# Fitting a nanobody to the helices and strand of RelE

How do you grip a surface that is greasy in one place and charged right beside it? That is the problem posed by our target, the bacterial addiction module toxin RelE. Its helices present alanine, valine and leucine between acidic and basic side chains, while a nearby strand offers backbone groups for hydrogen bonding.

Here is the target: MEYEIRYYSEAVQDEILDLPDTLAARYVVLTRRMVALGPNLGEPHTKAMKSGLFELRLKGAEGIARVFYCTQVGRRIVMLHSFVKKTNRTPPRELDTAMSRLKEVKHENA

And here is our starting nanobody: EVQLVESGGGLVQPGGSLRLSCAASGFTFSSHWMSWVRQAPGKGLEWVAVIIVGSGFTDYVDSVKGRFTISRDNAKKSLYLQMNSLRAEDTAVYYCARAPLPYSSDSGPGLAVRGQGTLVTVSS

Predicted structure:
Amino acid sequence: MEYEIRYYSEAVQDEILDLPDTLAARYVVLTRRMVALGPNLGEPHTKAMKSGLFELRLKGAEGIARVFYCTQVGRRIVMLHSFVKKTNRTPPRELDTAMSRLKEVKHENA
Amino acid sequence: EVQLVESGGGLVQPGGSLRLSCAASGFTFSSHWMSWVRQAPGKGLEWVAVIIVGSGFTDYVDSVKGRFTISRDNAKKSLYLQMNSLRAEDTAVYYCARAPLPYSSDSGPGLAVRGQGTLVTVSS
Repeated sequence: MEYEIRYYSEAVQDEILDLPDTLAARYVVLTRRMVALGPNLGEPHTKAMKSGLFELRLKGAEGIARVFYCTQVGRRIVMLHSFVKKTNRTPPRELDTAMSRLKEVKHENA
Repeated sequence: EVQLVESGGGLVQPGGSLRLSCAASGFTFSSHWMSWVRQAPGKGLEWVAVIIVGSGFTDYVDSVKGRFTISRDNAKKSLYLQMNSLRAEDTAVYYCARAPLPYSSDSGPGLAVRGQGTLVTVSS
């Protein structure tokens, strides 16, 4: 049974819809693989982080983006937060946003 | 103000072909991912195909790969679905959508800006 993808909010969907062209194509390719193979594709495409948070890594002609996500029971992947990287470090507030949403999603399902 | 109008559906025999069209208005069509989704009688919405901005990268649900082709004409603000080798299980109402993403089979209220749909019936 394949995984399905859900979104924390319409705002998260809109963020991903606004990705530049080659980053958007990478998102589609990698999410297709996640649905077929599971949420943890491994580096360089995904990174498992603490507390069940995952990071999807997008690289393209326009630069770099990150999509944070988690899993839920029932083969669900929940996209929590996305941003385009401006520096080689993830700003703490982007991670804080993702962690806050993760706790919310896990609390509802735990 | 955003409008999507599907057309081109109809009754067709198995093995036949149809070409669906979608006319878009009220937004910058060329800046949006576009999808086709369908709803078979008594079932939920199923994502069928996506085409993204620029390069025209496309992807399809496995059941239609090799038979359906999604395309767009940004100058005409139009989205298309060429459906070949149609089967009875392709019978559904087909919707053109701004729904963002493949593999989201459950529709939430915020998933889709979509039209009224066009009915495709595949019957012998």

Numbering runs sequentially along each chain and follows no antibody scheme. Every structure and binding outcome here is computed, reflecting predicted interface quality with no experiment behind it.

At the start, the binder's CDR1 and CDR2 loops face the helical surface, and CDR3 reaches across to the strand. Each round makes substitutions in the best design so far, which we call the baseline.

## Round 1: F57V

We begin in CDR2, where the binder's Phe57 rests on the target's Ala25 and Val28. If we substitute valine, the binder is predicted to hold RelE less strongly, so phenylalanine stays. The variant has no reliable bound pose, but valine is plausibly too short to cover these small helix residues.

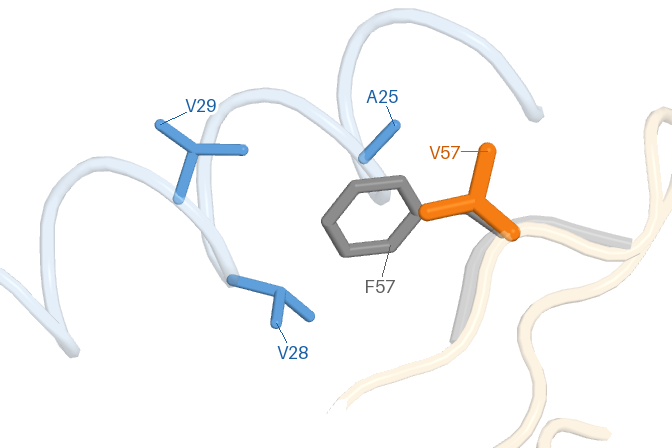
F57V, laid onto the earlier design's pose, with the old side chain in gray, the new one in orange and target Ala25, Val28 and Val29 in blue. The close-ups each come from a single predicted structure, whose polar contacts are dashed; only those that persist from model to model count as bonds in the text.

## Round 2: I52E

Also in CDR2, Ile52 lies against the target's Ala24 and Ala25. For the I52E variant, predicted binding weakens, and we keep the baseline. No convincing pose emerges. A likely difficulty is that alanine methyl groups cannot compensate a carboxylate for the water it loses on burial.

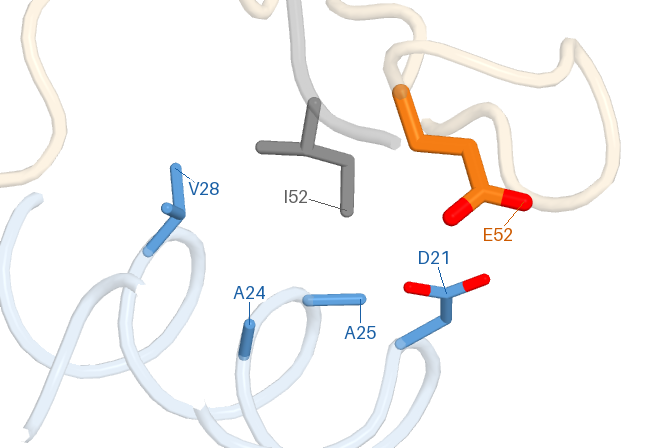
I52E beside target Asp21, Ala24, Ala25 and Val28.

## Round 3: I52Y

Now the binder's Ile52, over those same target alanines, becomes tyrosine. Basically, I52Y pushes predicted binding downward, and it is set aside. We have no trustworthy contacts to inspect, though a large, rigid ring may simply not fit this close to the helix.

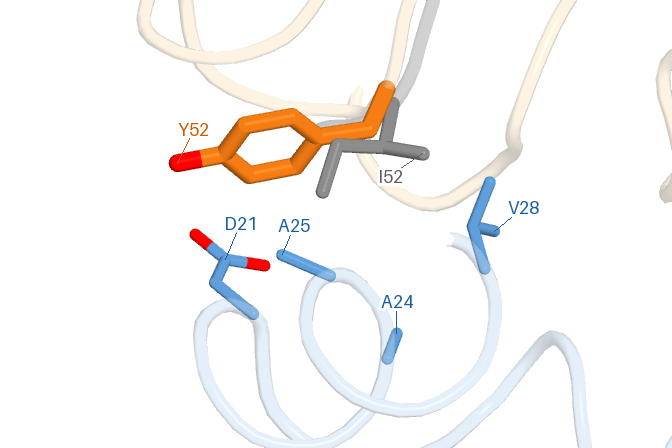
I52Y with target Asp21, Ala24, Ala25 and Val28.

## Round 4: D59E

Asp59 in CDR2 touches the target's Val28 and Arg32, forming a salt bridge with the arginine. When you put D59E into the binder, predicted affinity holds about level, so the baseline stands. Glutamate makes the same contacts, presumably because the flexible arginine can meet a carboxylate at either length.

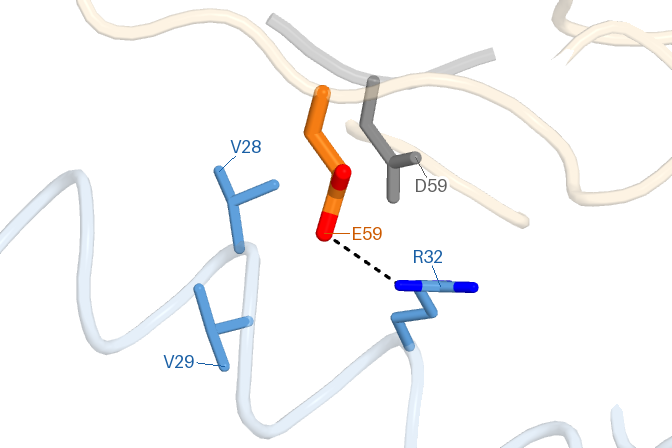
D59E near target Val28, Val29 and Arg32.

## Round 5: D106E

Over in CDR3, Asp106 has no consistent contact with RelE in this baseline. D106E, by comparison, is predicted to roughly preserve affinity, and we keep aspartate. Glutamate finds no lasting partner either, which probably explains why the extra length matters so little.

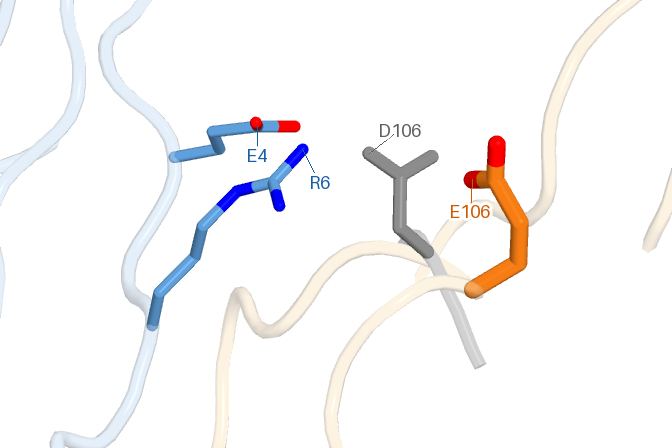
D106E with target Glu4 and Arg6.

## Round 6: W33S and D59G

Here two substitutions come together. Trp33 in CDR1 covers the target's Leu17, Ala24, Tyr27 and Val28, while the binder's Asp59 touches target Val28 and pairs with Arg32. If we make both W33S and D59G, the nanobody is expected to bind less strongly, and neither is kept.

The variant cannot be placed with confidence. It gives up both a broad ring and a charge, and we cannot divide the blame between them.

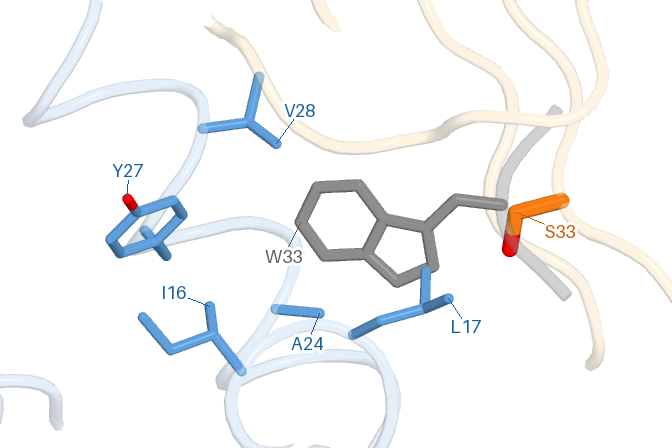
W33S among target Ile16, Leu17, Ala24, Tyr27 and Val28.

## Round 7: G54H

Gly54 in CDR2 only grazes the target's Asp21. For the G54H variant, computed binding strength stays about the same, so glycine remains. The new residue leans on that aspartate and hydrogen bonds to it through the binder's backbone. Added contact, it seems, need not bring a net gain.

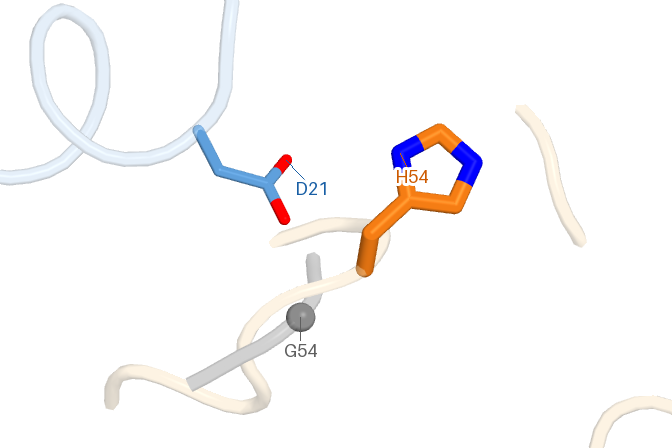
G54H next to target Asp21.

## Round 8: S104T

Ser104 in CDR3 brushes Ile5 and Tyr7 on the target's strand. Basically, S104T pushes predicted binding upward, and this variant becomes the baseline.

Threonine hydrogen bonds to the backbone of target Ile5. Serine has a hydroxyl too, so why the difference? Threonine's branching methyl group restricts its motion and may hold the hydroxyl toward the strand.

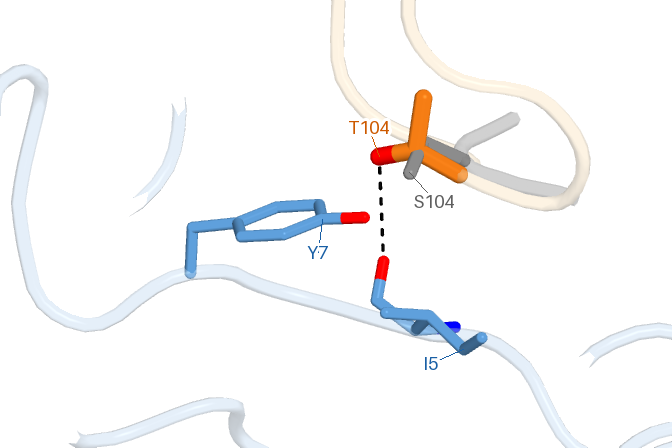
S104T alongside target Ile5 and Tyr7.

## Round 9: W33L

In this baseline, the binder's Trp33 sits against target Leu17, Ala24 and Val28 and hydrogen bonds to the Leu17 backbone. When you put leucine in its place, predicted affinity falls, so tryptophan stays. The pose is uncertain, but greasiness alone appears insufficient: leucine has neither the indole's broad face nor its NH donor.

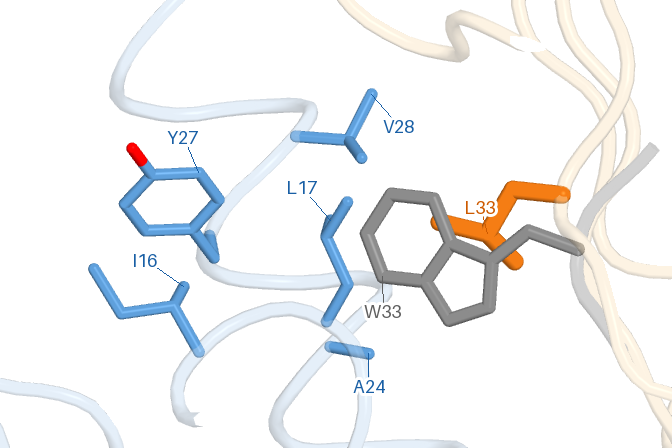
W33L facing target Ile16, Leu17, Ala24, Tyr27 and Val28.

## Round 10: D59E

With Thr104 now in the binder, its Asp59 still touches target Val28 and bridges to Arg32. D59E, compared with this baseline, is predicted to leave affinity about where it is, and is not adopted.

Glutamate keeps both interactions, again suggesting that either acid fits. Elsewhere, binder Tyr103 and Pro109 gain contact with target Ile5 and Gln13, respectively, while binder Ser105 loses its packing against target Glu4.

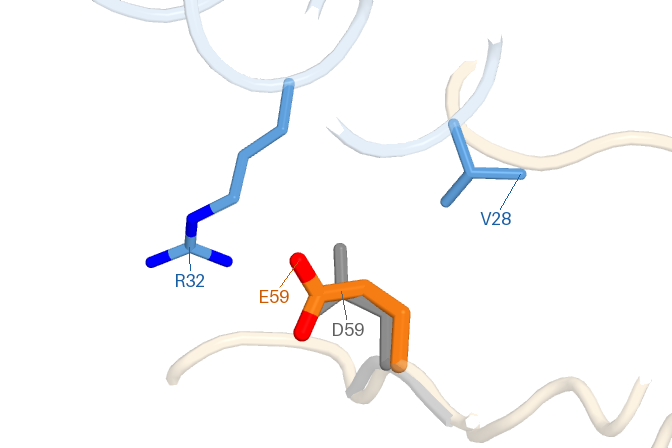
D59E beside target Val28 and Arg32.

## Round 11: W33N

We return to the binder's Trp33, with its nonpolar contacts and its hydrogen bond to target Leu17. If we substitute asparagine, the design is predicted to bind far less strongly, and the baseline stands. No dependable pose is found. Asparagine can donate a hydrogen bond, but it is probably too short and polar to replace a ring on this patch.

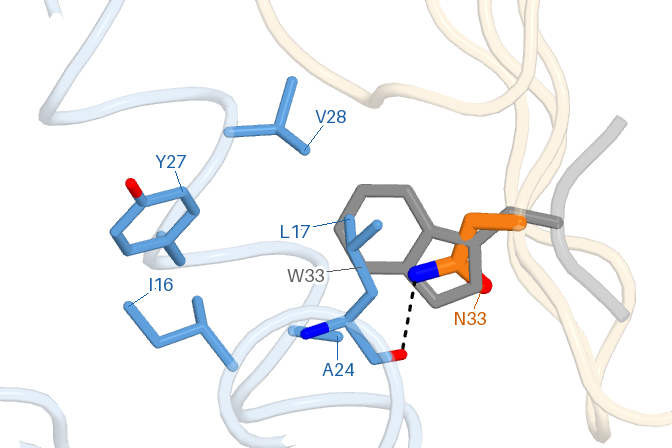
W33N with target Ile16, Leu17, Ala24, Tyr27 and Val28.

## Round 12: F57W and G108N

The binder's Phe57 now covers target Ala25, Val28 and Val29, and Gly108 in CDR3 skims target Gln13. For the variant carrying F57W and G108N, predicted binding strength shrinks, and we take neither forward.

Tryptophan meets the same helix residues, while asparagine contacts target Tyr7 and hydrogen bonds to the backbone of Ile5 and Tyr7. However, binder Thr104 loses its bond to target Ile5, and binder Asp106 loses a salt bridge that it makes to target Arg6 in this baseline. A like-charge approach between binder Asp62 and target Glu2 also disappears. The new strand contacts may displace better ones, but neither substitution is tested alone.

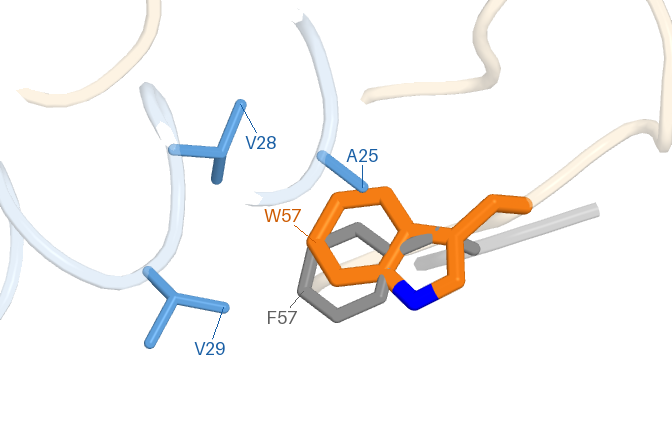
F57W over target Ala25, Val28 and Val29.

## Round 13: A99G and P100A

Early in CDR3, Ala99 lightly touches target Gln13 and Leu17, and its neighbor Pro100 has no steady partner. Basically, A99G and P100A together push predicted binding upward, and both enter the baseline.

Glycine only grazes target Leu17, and the new alanine makes no regular contact. Further along, binder Tyr103 gains packing against target Ile5, while binder Ser105 loses it against target Glu4. These contacts do not really explain the gain. A looser loop may settle more comfortably, but we cannot credit either substitution separately.

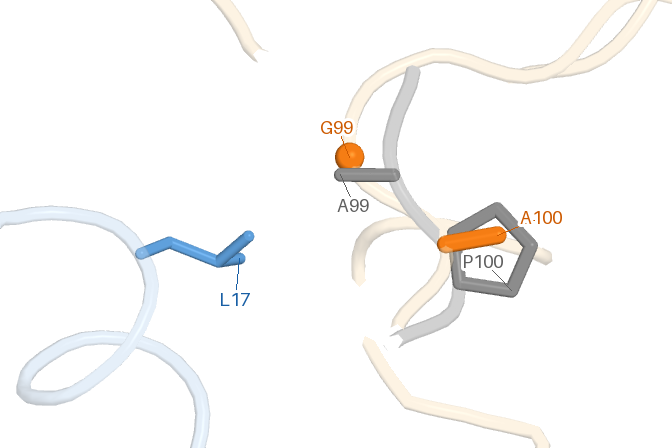
A99G and P100A near target Leu17.

## Round 14: T104L

The binder's Thr104 now nestles against target Ile5 and Tyr7 and bonds to the Ile5 backbone. When you put T104L into the binder, modelled affinity falls, so we keep threonine.

Leucine still touches target Tyr7 but has no hydroxyl to offer the strand. Binder Asp106 also loses its packing and salt bridge with target Arg6 and its bond to the Tyr7 backbone. A small polar residue at 104 may therefore help seat this whole stretch of loop.

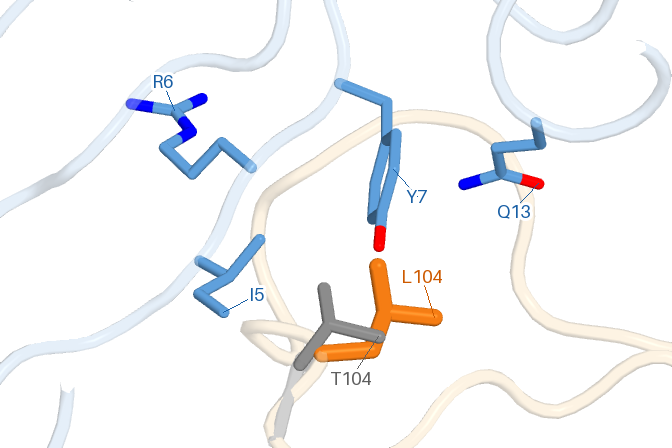
T104L with target Ile5, Arg6, Tyr7 and Gln13.

## Round 15: W33A

The binder's Trp33 still spans target Leu17, Ala24 and Val28 and bonds to the Leu17 backbone. W33A, compared with the baseline, is predicted to reduce affinity sharply, and is dropped. The variant has no well-defined placement, probably because a lone methyl group leaves most of this patch uncovered.

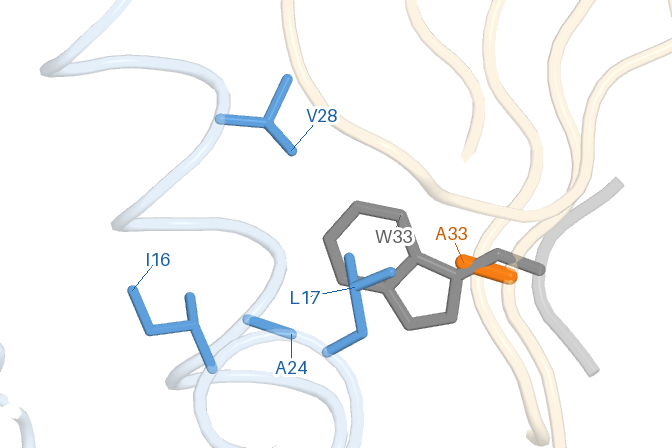
W33A among target Ile16, Leu17, Ala24 and Val28.

## Round 16: W33L

Leucine now replaces that same binder tryptophan, with its packing and backbone bond, in the presence of the revised CDR3. If we make W33L here, the nanobody is expected to bind far less strongly, and the baseline is unchanged.

This time there is a pose to read, and leucine reaches only target Leu17. Binder Asp59 and Leu101 lose their respective contacts with target Val28 and Gln13, and binder Thr104 loses its strand hydrogen bond. Binder Gly54, Leu101 and Ser105 pick up contacts with target Asp21, Tyr27 and Glu4, apparently without compensating. The tryptophan may thus help position the other loops.

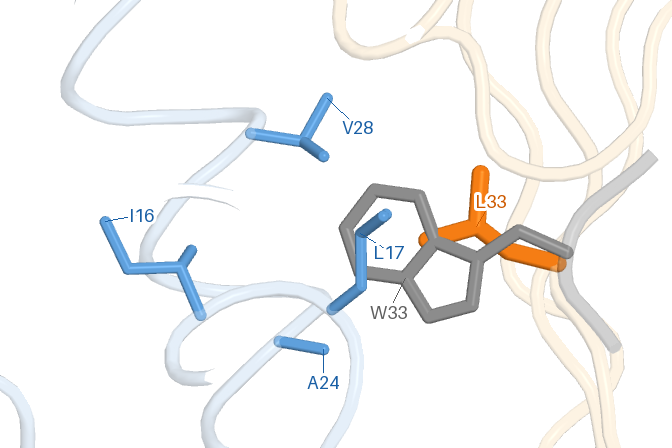
W33L beside target Ile16, Leu17, Ala24 and Val28.

## Round 17: I52L

Back in CDR2, Ile52 still rests on target Ala24 and Ala25. For the I52L variant, predicted binding strength grows, giving us a new baseline.

Leucine meets the same alanines. Next door, binder Val53 gains a backbone hydrogen bond to target Asp21, although binder Tyr103 loses its packing against target Ile5. Unlike glutamate or tyrosine, leucine preserves both size and nonpolar character, and its shifted branch may let CDR2 lie better along the helix.

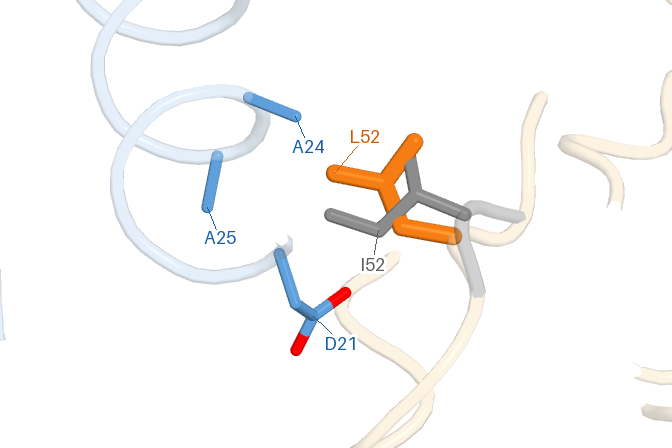
I52L facing target Asp21, Ala24 and Ala25.

## Round 18: D106Q

The binder's Asp106 now lies against target Arg6 and hydrogen bonds to the backbone of target Tyr7. Basically, D106Q moves predicted binding in neither direction to speak of, so aspartate stays.

Glutamine retains those interactions and adds packing against target Tyr7. Binder Tyr103 regains its packing with target Ile5, and binder Ser105 adds a backbone hydrogen bond to target Glu4. A negative charge at 106 appears dispensable.

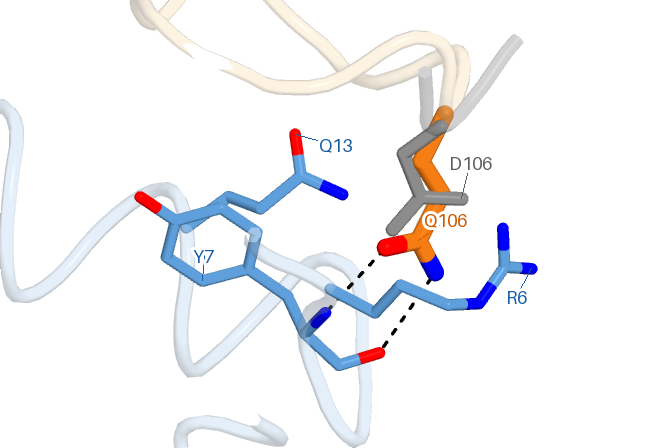
D106Q with target Arg6, Tyr7 and Gln13.

## What RelE asks of a binder

The best design in the series comes from round 17 and carries I52L, A99G, P100A and S104T. It is predicted to bind far better than the start, with moderate confidence in the modelled interface.

Here is its sequence: EVQLVESGGGLVQPGGSLRLSCAASGFTFSSHWMSWVRQAPGKGLEWVAVILVGSGFTDYVDSVKGRFTISRDNAKKSLYLQMNSLRAEDTAVYYCARGALPYTSDSGPGLAVRGQGTLVTVSS

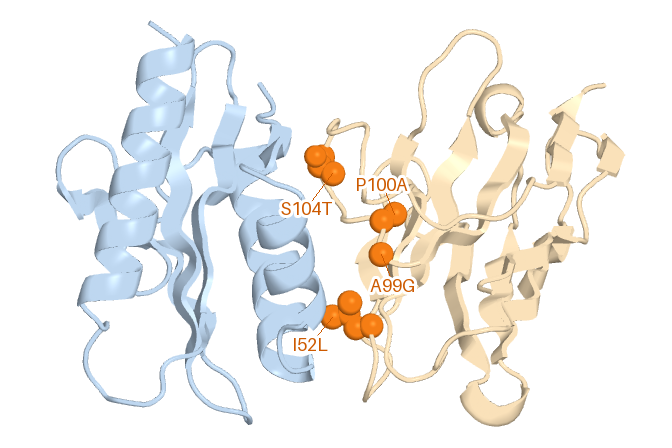
The whole final complex, with RelE in pale blue, the binder in pale orange and the side chains that differ from the start as orange spheres.

On the helical surface, the predictions favor closely fitted nonpolar side chains. The clearest case is binder Trp33, which covers target Ile16, Leu17, Ala24 and Val28 while bonding to the Leu17 backbone. Beside it, they favor leucine at binder position 52 and phenylalanine at 57. Around this patch, the backbone of binder residues 53 to 55 meets target Asp21, and either acid at binder position 59 pairs with target Arg32.

Along the strand, the predictions favor threonine at binder position 104, bonding to target Ile5 beside the backbone pairing made by binder Tyr103. They also prefer glycine and alanine together at binder positions 99 and 100, while 54 and 106 tolerate the substitutions tried.

What they disfavor in the binder is a smaller side chain at 33, an acid or bulky ring at 52, a short valine at 57, and a leucine in place of the hydroxyl-bearing residue at 104.